The target was an acylphosphatase from Alphaproteobacteria.

Target sequence: MHNETTLTGVLVTGKVQGVNYRAWTQEEARSRGLRGWVRNEADGSVRAVLSGPEEAVADMLRAMEKGPPAAKVARVEPEPAEAPDQDGFEILR

Starting antibody Fv, numbered sequentially along each chain: VH: EVQLVQSGAEVKKPGESLKISCKGSGYTFILRWVGWVRQMPGKGLEWMGIIFSGLDLIRYSPSFQGQVTISADKSITTAYLQWSSLKASDTAMYYCARATSGGALDYWGQGTLVTVSS VL: DIVMTQTPLSSPVTLGQPASISCRSSQSLLFSERSTLLSWLQQRPGQPPRLLIYDVSKRFSGVPDRFSGSGAGTDFTLKISRVEAEDVGVYYCMQSLQLPQTFGGGTKVEIK

Computed backbone of the complex, before any changes:
């Protein structure tokens, strides 16, 4: 069986803070049934953890390269991540 | 089951080009980093670089930057390692390996022996 | 680059006795409160490496429980509680916290 649960951390760089990126990420992840979180980083980047069916995670990564209309995404980079503790997809501070 | 199957052994002369392959199966290829590791005869392991084909991301060890090219063809779930001009010092076993989300190398190919001699 | 230093270089062991391999990193491998990105590989003679341990102490699928990992920060240990003939080979620690990922120099385990 493919579509097994997978876990991916991502770092998003570019003009991605102050452009509704986190709220957009939460909505798009929830609509795909993904667990995880998204947060702004001090250096201007956005960090997220995505957990869920492989196909949904792949679709979400493709969406994150584009982002919301006001964003100018330079790069989406996968990175190590811990599994989220709770169901749902949350904005963290 | 997860498998990484590499192309067969190669015997080449200095100056020739070479592209070796690593075909992944049993997992979603575009969602995992695949790395290349060199092992010179009788020596340890050297990390060469990795590719995440789902986002077209490639990262090289500084020791191998400019010396090799890492690429992938998503349609056939295959990663490649390529030299434009081989040197005798490139004689080694080359492994591909898949990374976990934490970067551990959880599944390995069988290796491709590359021999470069005059 | 994070330097990984293994000791000993060679570990001759009597069959059925324990073996212990040390790995030290040049900087902390701590990623988060629950994750330290240190793994151990085994390479049997003539075979590709295989994953034994990840996150310091977690055994990979199919790895016998005679293999255990421990440590924190910069100091890590792989133990084999009772060495069997099939455990002969070279063991490598590896860090995946930073690129380039780096390996220890290897420890050869052999039956004396």
């Amino acid at each position: 069986m493919h579509n097994e649960t997978t876990l991916t951390g991502v770092l998003v760089t570019g003009k991605v803070q102050g452009v509704n990126y986190r709220a957009w990420t939460q909505e798009e992840a929830r609509s795909r049934g993904l667990r995880g979180w998204v947060r702004n980083e001090a250096d201007g980047s956005v960090r997220a953890v995505l957990s869920g069916p492989e196909e949904a995670v792949a679709d979400m990564l493709r969406a994150m390269e584009k982002g919301p209309p006001a964003a100018k995404v330079a790069r989406v980079e996968p990175e190590p991540a811990e599994a989220p503790d709770q169901d749902g997809f949350e904005i963290l501070r | 089951e997860v498998q990484l199957v590499q192309s067969g052994a190669e015997v080449k002369k200095p100056g020739e080009s070479l592209k070796i392959s690593c075909k992944g199966s049993g997992y979603t290829f575009i969602l995992r980093w695949v790395g290349w590791v060199r092992q010179m005869p009788g020596k340890g392991l050297e990390w060469m670089g990795i590719i995440f084909s789902g986002l077209d991301l490639i990262r090289y060890s500084p020791s191998f930057q400019g010396q090799v090219t890492i690429s992938a063809d998503k349609s056939i779930t295959t990663a490649y390692l390529q030299w434009s001009s081989l040197k005798a010092s490139d004689t080694a076993m080359y492994y591909c390996a898949r990374a976990t989300s934490g970067g551990a190398l959880d599944y390995w190919g069988q290796g491709t022996l590359v021999t470069v001699s005059s | 680059d994070i330097v990984m230093t293994q000791t000993p270089l060679s570990s001759p062991v009597t069959l059925g006795q324990p073996a212990s391999i040390s790995c030290r990193s040049s900087q902390s491998l701590l990623f988060s409160e629950r994750s330290t990105l240190l793994s151990w590989l085994q390479q049997r003679p003539g075979q590709p490496p295989r994953l034994l341990i990840y996150d310091v102490s977690k055994r990979f699928s199919g790895v016998p429980d005679r293999f255990s990992g421990s440590g924190a920060g910069t100091d890590f240990t792989l133990k084999i509680s009772r060495v069997e003939a099939e455990d002969v080979g070279v063991y490598y620690c590896m860090q995946s916290l930073q690129l380039p990922q780096t390996f220890g120099g290897g420890t050869k385990v052999e039956i004396k």

Every structure and binding effect described here was predicted by computation, not measured.

## Step 1: light Phe31 and Leu37

The starting design, as the first template, received two light-chain mutations: phenylalanine 31 to leucine and leucine 37 to alanine. Both original residues rested on target Pro80, and Phe31 also met target Ala81. Scored against the target, the variant showed a predicted loss in affinity and was set aside. It could not be placed reliably, perhaps because the smaller side chains covered the proline poorly.

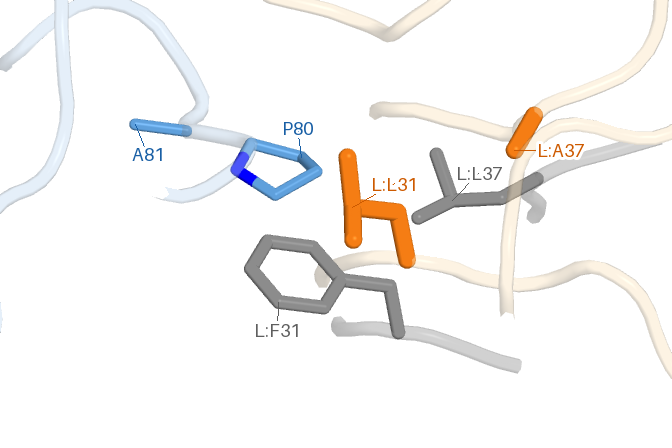
Light phenylalanine 31 to leucine and leucine 37 to alanine near target Pro80 and Ala81, with old side chains gray, new ones orange and target residues blue. Each close-up shows one of several predicted models, with close polar atoms joined by dashes; the discussion ignores those that don't recur across predictions.

## Step 2: heavy Gly102

Heavy glycine 102 to arginine added a long, positive side chain where CDR-H3 had only grazed target Pro80. With this mutation, the binder's modelled hold tightened, and the variant became the template. Arg102 hydrogen-bonded to the backbone of target Ala81 and formed a salt bridge with target Glu82, while light Arg34 and Ser35 adjusted their contacts nearby. Fuller engagement of this target loop probably helped.

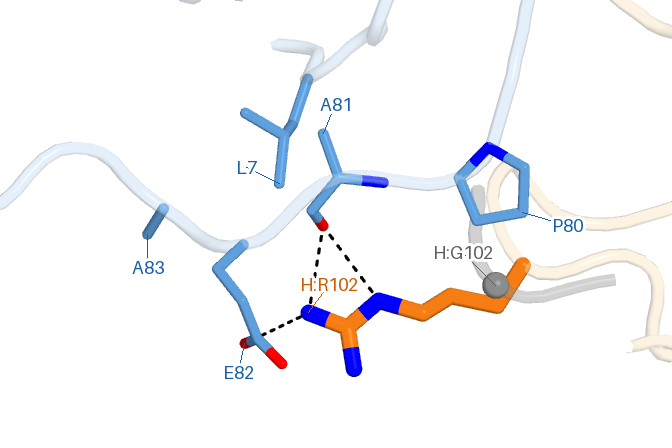
Heavy glycine 102 to arginine, with target Leu7 and Pro80 through Ala83.

## Step 3: light Ser35

Light serine 35 to threonine added a methyl group to a residue hydrogen-bonded to target Glu82. For predicted binding, the mutation was about neutral, and the template stayed. Threonine kept the bond, presumably because it also carries a hydroxyl. Neighboring light Arg34 lost contacts with target Glu82 and Ala83 at little apparent cost.

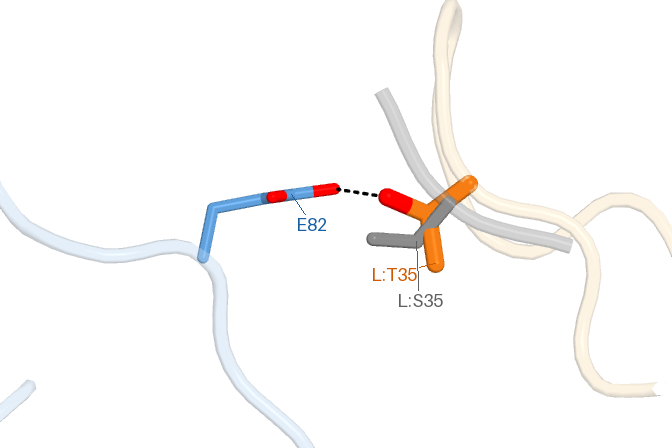
Light serine 35 to threonine beside target Glu82.

## Step 4: heavy Tyr27 and light Arg34

Heavy tyrosine 27 to isoleucine was paired with light arginine 34 to leucine. The tyrosine had brushed target His2, while the arginine had formed salt bridges with target Glu82 and Asp85 and a hydrogen bond to the backbone of target Ala83. The variant showed a large loss in computed affinity and was dropped. No dependable pose emerged. Removing a positive charge beside an acidic loop seemed the likelier cause, though neither mutation was tested alone.

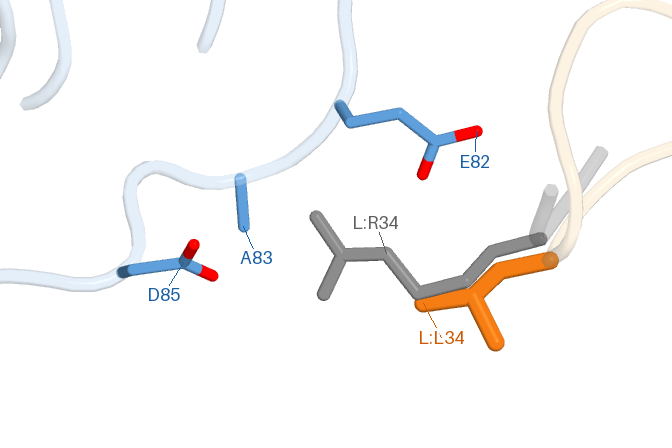
Light arginine 34 to leucine, with target Glu82, Ala83 and Asp85.

## Step 5: heavy Leu55

Heavy leucine 55 to glutamate altered a CDR-H2 residue nestled against target Leu61, Glu65, Val76 and Pro78. With glutamate, the predicted hold loosened sharply, so the template kept leucine. The new contacts were uncertain, but a carboxylate would probably be costly to bury in this largely nonpolar patch and could be repelled by target Glu65.

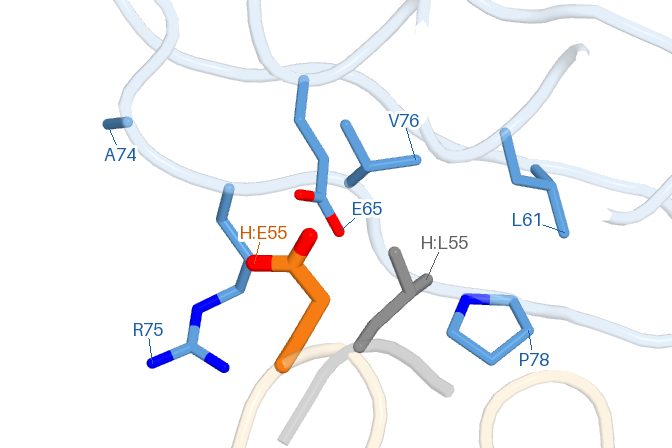
Heavy leucine 55 to glutamate among target Leu61, Glu65, Val76 and Pro78.

## Step 6: heavy Trp33

Heavy tryptophan 33 to tyrosine changed a CDR-H1 ring that lay against target Pro78. For modelled binding, the mutation was strongly detrimental and was not kept. The variant had no well-defined pose. Tyrosine's different shape or its hydroxyl may have fitted poorly, but no contacts were available to establish this.

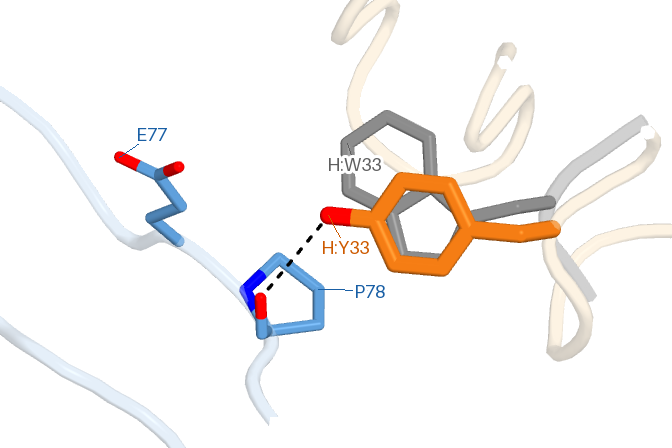
Heavy tryptophan 33 to tyrosine near target Glu77 and Pro78.

## Step 7: heavy Gly26

Heavy glycine 26 to serine added a small side chain at a position that skimmed target His2. Scored against the target, the variant showed essentially no change in predicted affinity, and the template stood. Serine made no lasting contact, suggesting that the position lay outside the working interface.

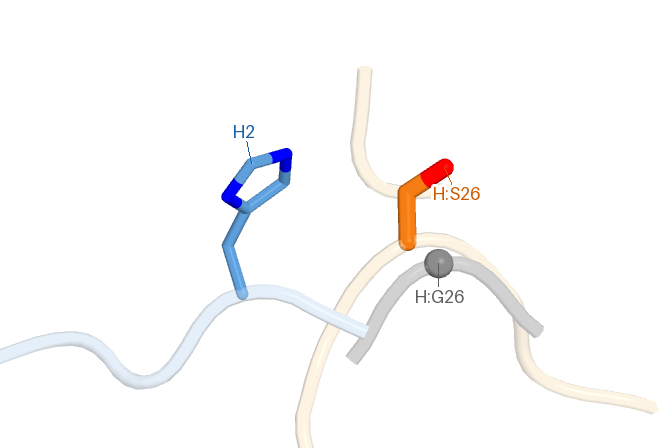
Heavy glycine 26 to serine near target His2.

## Step 8: heavy Thr28 and Leu31

This step combined heavy threonine 28 to lysine with heavy leucine 31 to serine. The threonine had hydrogen-bonded to target Glu54, and the leucine had leaned on Glu54 and Ala58 in the target's helix. With both mutations, the computed hold loosened greatly, and neither was retained. The complex could not be modelled confidently. Losing the hydrogen bond, the nonpolar packing or both may have outweighed any attraction between lysine and the acidic helix.

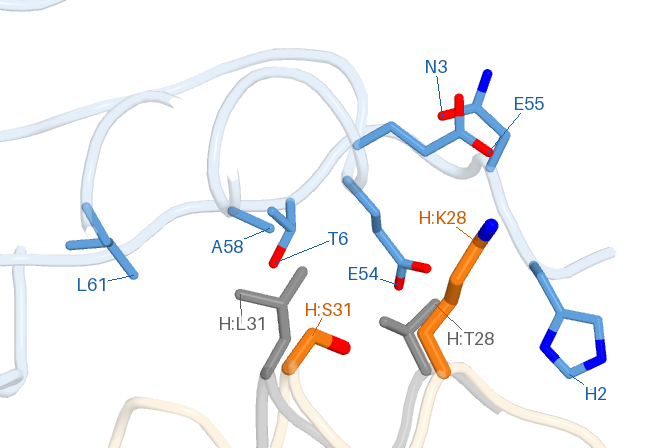
Heavy threonine 28 to lysine and leucine 31 to serine, overlaid on the template's pose near target Glu54, Glu55 and Ala58.

## Step 9: heavy Ile30 and Trp33

Heavy isoleucine 30 to glutamate accompanied heavy tryptophan 33 to phenylalanine. The isoleucine had lightly touched target Ala58 and Arg62, and the tryptophan had rested on target Pro78. For predicted binding, the pair was highly detrimental and was discarded. No trustworthy pose was found. Phenylalanine might have fitted poorly, as suspected for tyrosine, but the new negative charge could equally have been responsible.

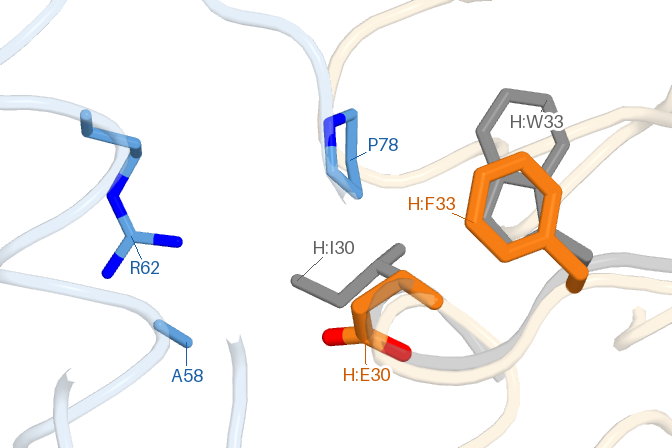
Heavy isoleucine 30 to glutamate and tryptophan 33 to phenylalanine, with target Ala58, Arg62 and Pro78.

## Step 10: light Ser35

Light serine 35 to glycine removed the side chain from a hydrogen-bond partner of target Glu82. The variant showed a steep loss in predicted affinity, leaving the template in place. Its contacts could not be assigned. Since threonine had been tolerated, the missing hydroxyl was a plausible cause, as was extra flexibility in CDR-L1.

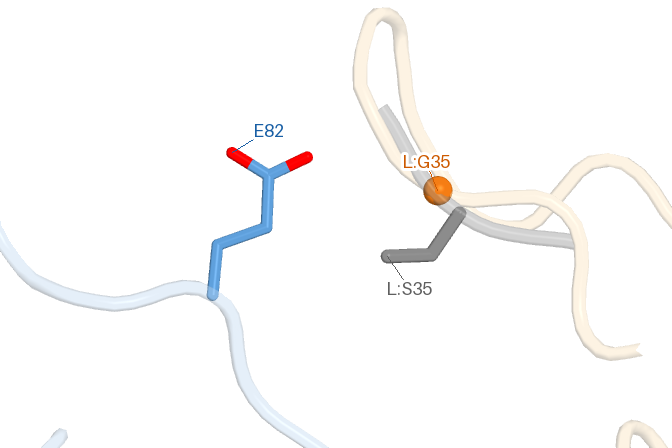
Light serine 35 to glycine beside target Glu82.

## Step 11: light Ser32

Light serine 32 to valine replaced another residue that sat against target Glu82 and hydrogen-bonded to it. With valine, the modelled hold became far looser, so serine stayed. The pose was uncertain, but valine's branched side chain cannot donate a hydrogen bond and may also have crowded the glutamate.

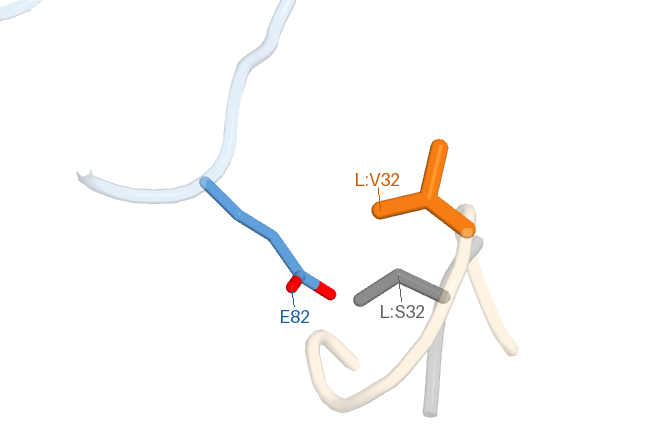
Light serine 32 to valine beside target Glu82.

## Step 12: light Leu37

Light leucine 37 to valine shortened a side chain that pressed on target Pro80. For computed binding, the mutation was severely detrimental and was rejected. No reliable placement resulted. Valine is still nonpolar, so reach or shape probably mattered, a reading also consistent with the alanine in step 1.

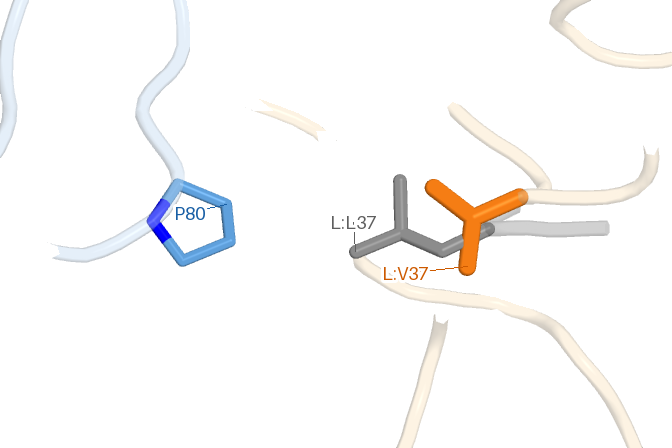
Light leucine 37 to valine near target Pro80.

## Step 13: heavy Leu57

Heavy leucine 57 to phenylalanine enlarged a CDR-H2 residue lying along the target strand at Arg75 and Glu77. Scored against the target, the variant showed a large predicted gain in affinity and became the template, carrying heavy Arg102 with it.

The ring settled against target Glu77 and Pro78. Elsewhere, heavy Ser101 gained contact with target Leu7 and a backbone-to-backbone hydrogen bond with target Ala81, while target Glu82 lost its salt bridge to heavy Arg102 and its packing with light Ser32. Aromatic faces pair well with proline rings, which may explain the gain together with the new CDR-H3 contacts.

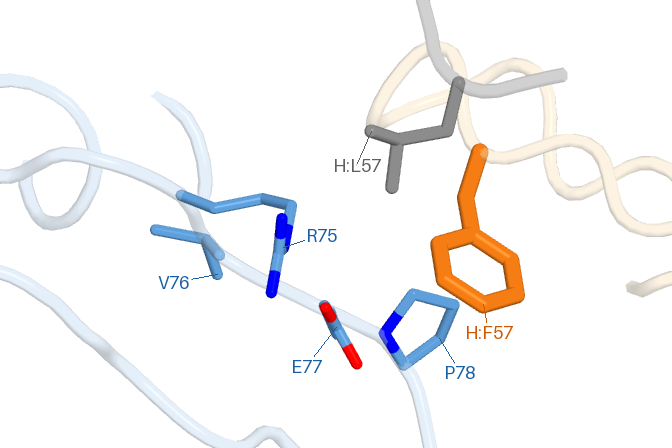
Heavy leucine 57 to phenylalanine along target Arg75 through Pro78.

## Step 14: heavy Phe52 and Leu55

Heavy phenylalanine 52 to threonine was combined with heavy leucine 55 to phenylalanine. Both original residues had contacted target Leu61 and Pro78, and the leucine also reached target Glu65 and Val76. With this pair, the predicted hold slackened drastically, and the template was retained. The variant found no convincing pose. Threonine may have left a gap, or the new ring may have crowded the patch, and the step could not separate these effects.

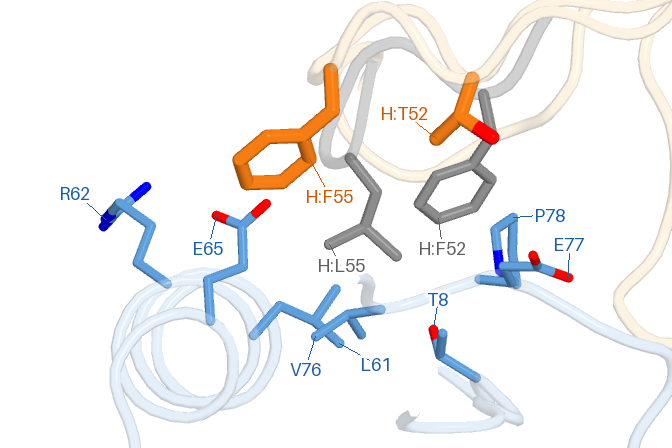
Heavy phenylalanine 52 to threonine and leucine 55 to phenylalanine, overlaid on the template's pose near target Leu61, Glu65, Val76 and Pro78.

## Step 15: heavy Trp33 and Gly54

Heavy tryptophan 33 to alanine came with heavy glycine 54 to alanine. The tryptophan had been touching target Pro78 and Glu79, whereas the glycine had no consistent partner. For predicted binding, the pair was beneficial, and both mutations entered the template.

Ala33 made no stable target contact, Ala54 just reached target Leu61 and Glu65, and heavy Leu55 gained packing with target Glu77. These small changes did not readily explain the result. Removing the ring might have let neighboring residues settle in a way that other rings did not, or Ala54 might have steadied CDR-H2, but neither mutation could be credited alone.

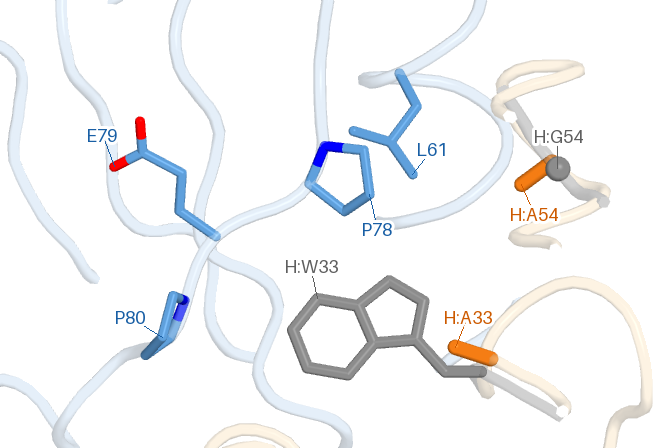
Heavy tryptophan 33 to alanine and glycine 54 to alanine, with target Leu61 and Pro78 through Pro80.

## Step 16: light Leu30

Light leucine 30 to valine trimmed a residue with no persistent target contact. The variant showed no appreciable change in computed affinity and was not adopted. Heavy Arg102 picked up packing with target Glu82, but the valine itself stayed clear of the target, which probably explained the tolerance.

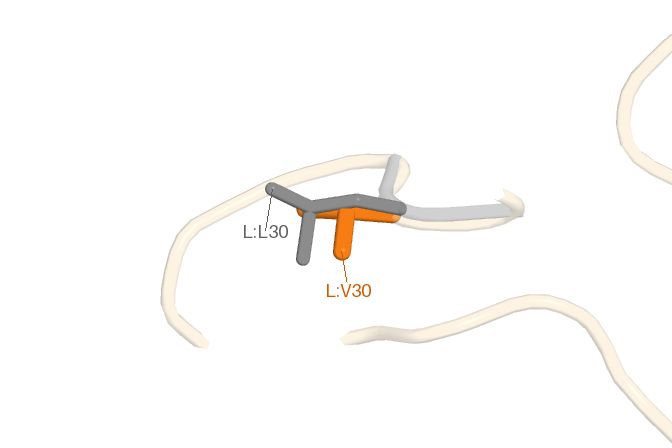
Light leucine 30 to valine, with no target residue near enough to draw.

## Step 17: light Ser35

Light serine 35 to threonine was tried on the newer template, where serine still hydrogen-bonded to target Glu82. With threonine, the modelled hold was practically unchanged, and serine remained. The bond again survived, supporting a role for the hydroxyl. Heavy Arg102 gained packing with target Glu82 and heavy Arg59 no longer sat close to the like-charged target Arg75, without evident net benefit.

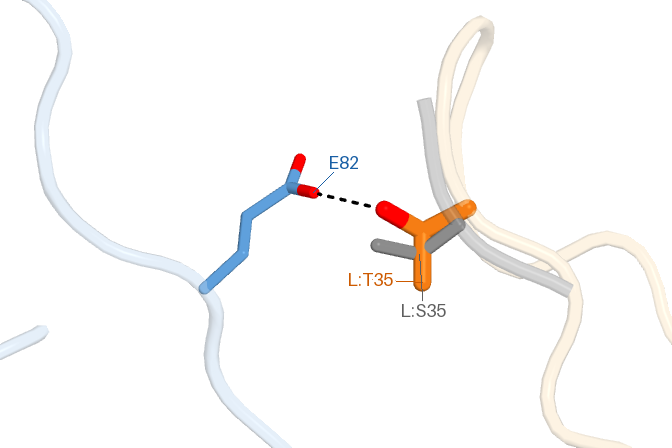
Light serine 35 to threonine next to target Glu82.

## Step 18: heavy Arg102

Heavy arginine 102 to serine shrank and neutralized a residue that rested on target Ala81 and hydrogen-bonded to its backbone. For predicted binding, the mutation was roughly neutral, so the template kept arginine. Serine also bonded to that backbone, suggesting that in this template the bond, which glycine had lacked, mattered more than length or charge.

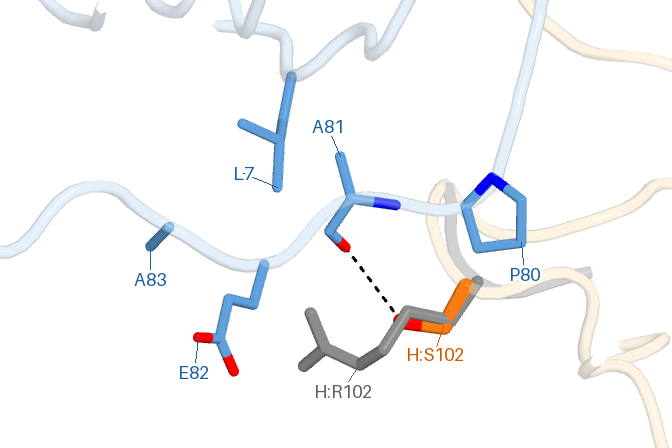
Heavy arginine 102 to serine, with target Leu7 and Pro80 through Ala83.

## What the predictions favored

The best design was the template from step 15, predicted to bind far better than the start. It carried four heavy-chain mutations: tryptophan 33 to alanine, glycine 54 to alanine, leucine 57 to phenylalanine and glycine 102 to arginine. Its interface was modelled with confidence.

Final sequence: VH: EVQLVQSGAEVKKPGESLKISCKGSGYTFILRAVGWVRQMPGKGLEWMGIIFSALDFIRYSPSFQGQVTISADKSITTAYLQWSSLKASDTAMYYCARATSRGALDYWGQGTLVTVSS VL: DIVMTQTPLSSPVTLGQPASISCRSSQSLLFSERSTLLSWLQQRPGQPPRLLIYDVSKRFSGVPDRFSGSGAGTDFTLKISRVEAEDVGVYYCMQSLQLPQTFGGGTKVEIK

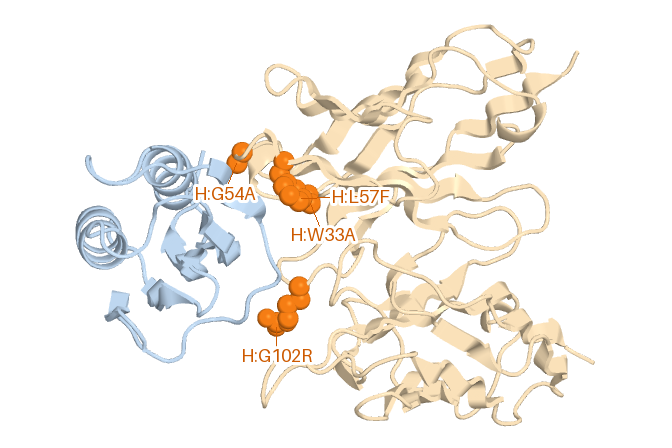
The whole final complex, with the target pale blue, the binder pale orange and side chains that differ from the start as orange spheres.

The predictions favored well-fitted nonpolar cover for the target's Pro78 and Pro80. Heavy Phe52, Leu55 and Phe57 surrounded the first, with phenylalanine much preferred to leucine at 57. Light Phe31 and Leu37 covered the second. Heavy Ala33 was favored in combination with Ala54, although tyrosine at 33 had fared far worse than tryptophan.

The target's acidic groups called for polar partners: hydroxyls at light 32 and 35 for Glu82, with serine or threonine serving at 35, and probably light Arg34 for Asp85. Heavy Arg59 paired with target Glu77 but was never varied. Heavy 102 appeared to need a hydrogen-bond donor for the backbone of target Ala81, and either arginine or serine sufficed in the best design. On the target's helix, heavy Thr28 and Leu31 supplied a hydrogen bond and packing, tested only together.

The predictions argued against placing a negative charge at heavy 55, shortening light Leu37 or stripping the hydroxyls facing target Glu82, and they offered little reward for small changes at peripheral positions such as heavy 26 and light 30.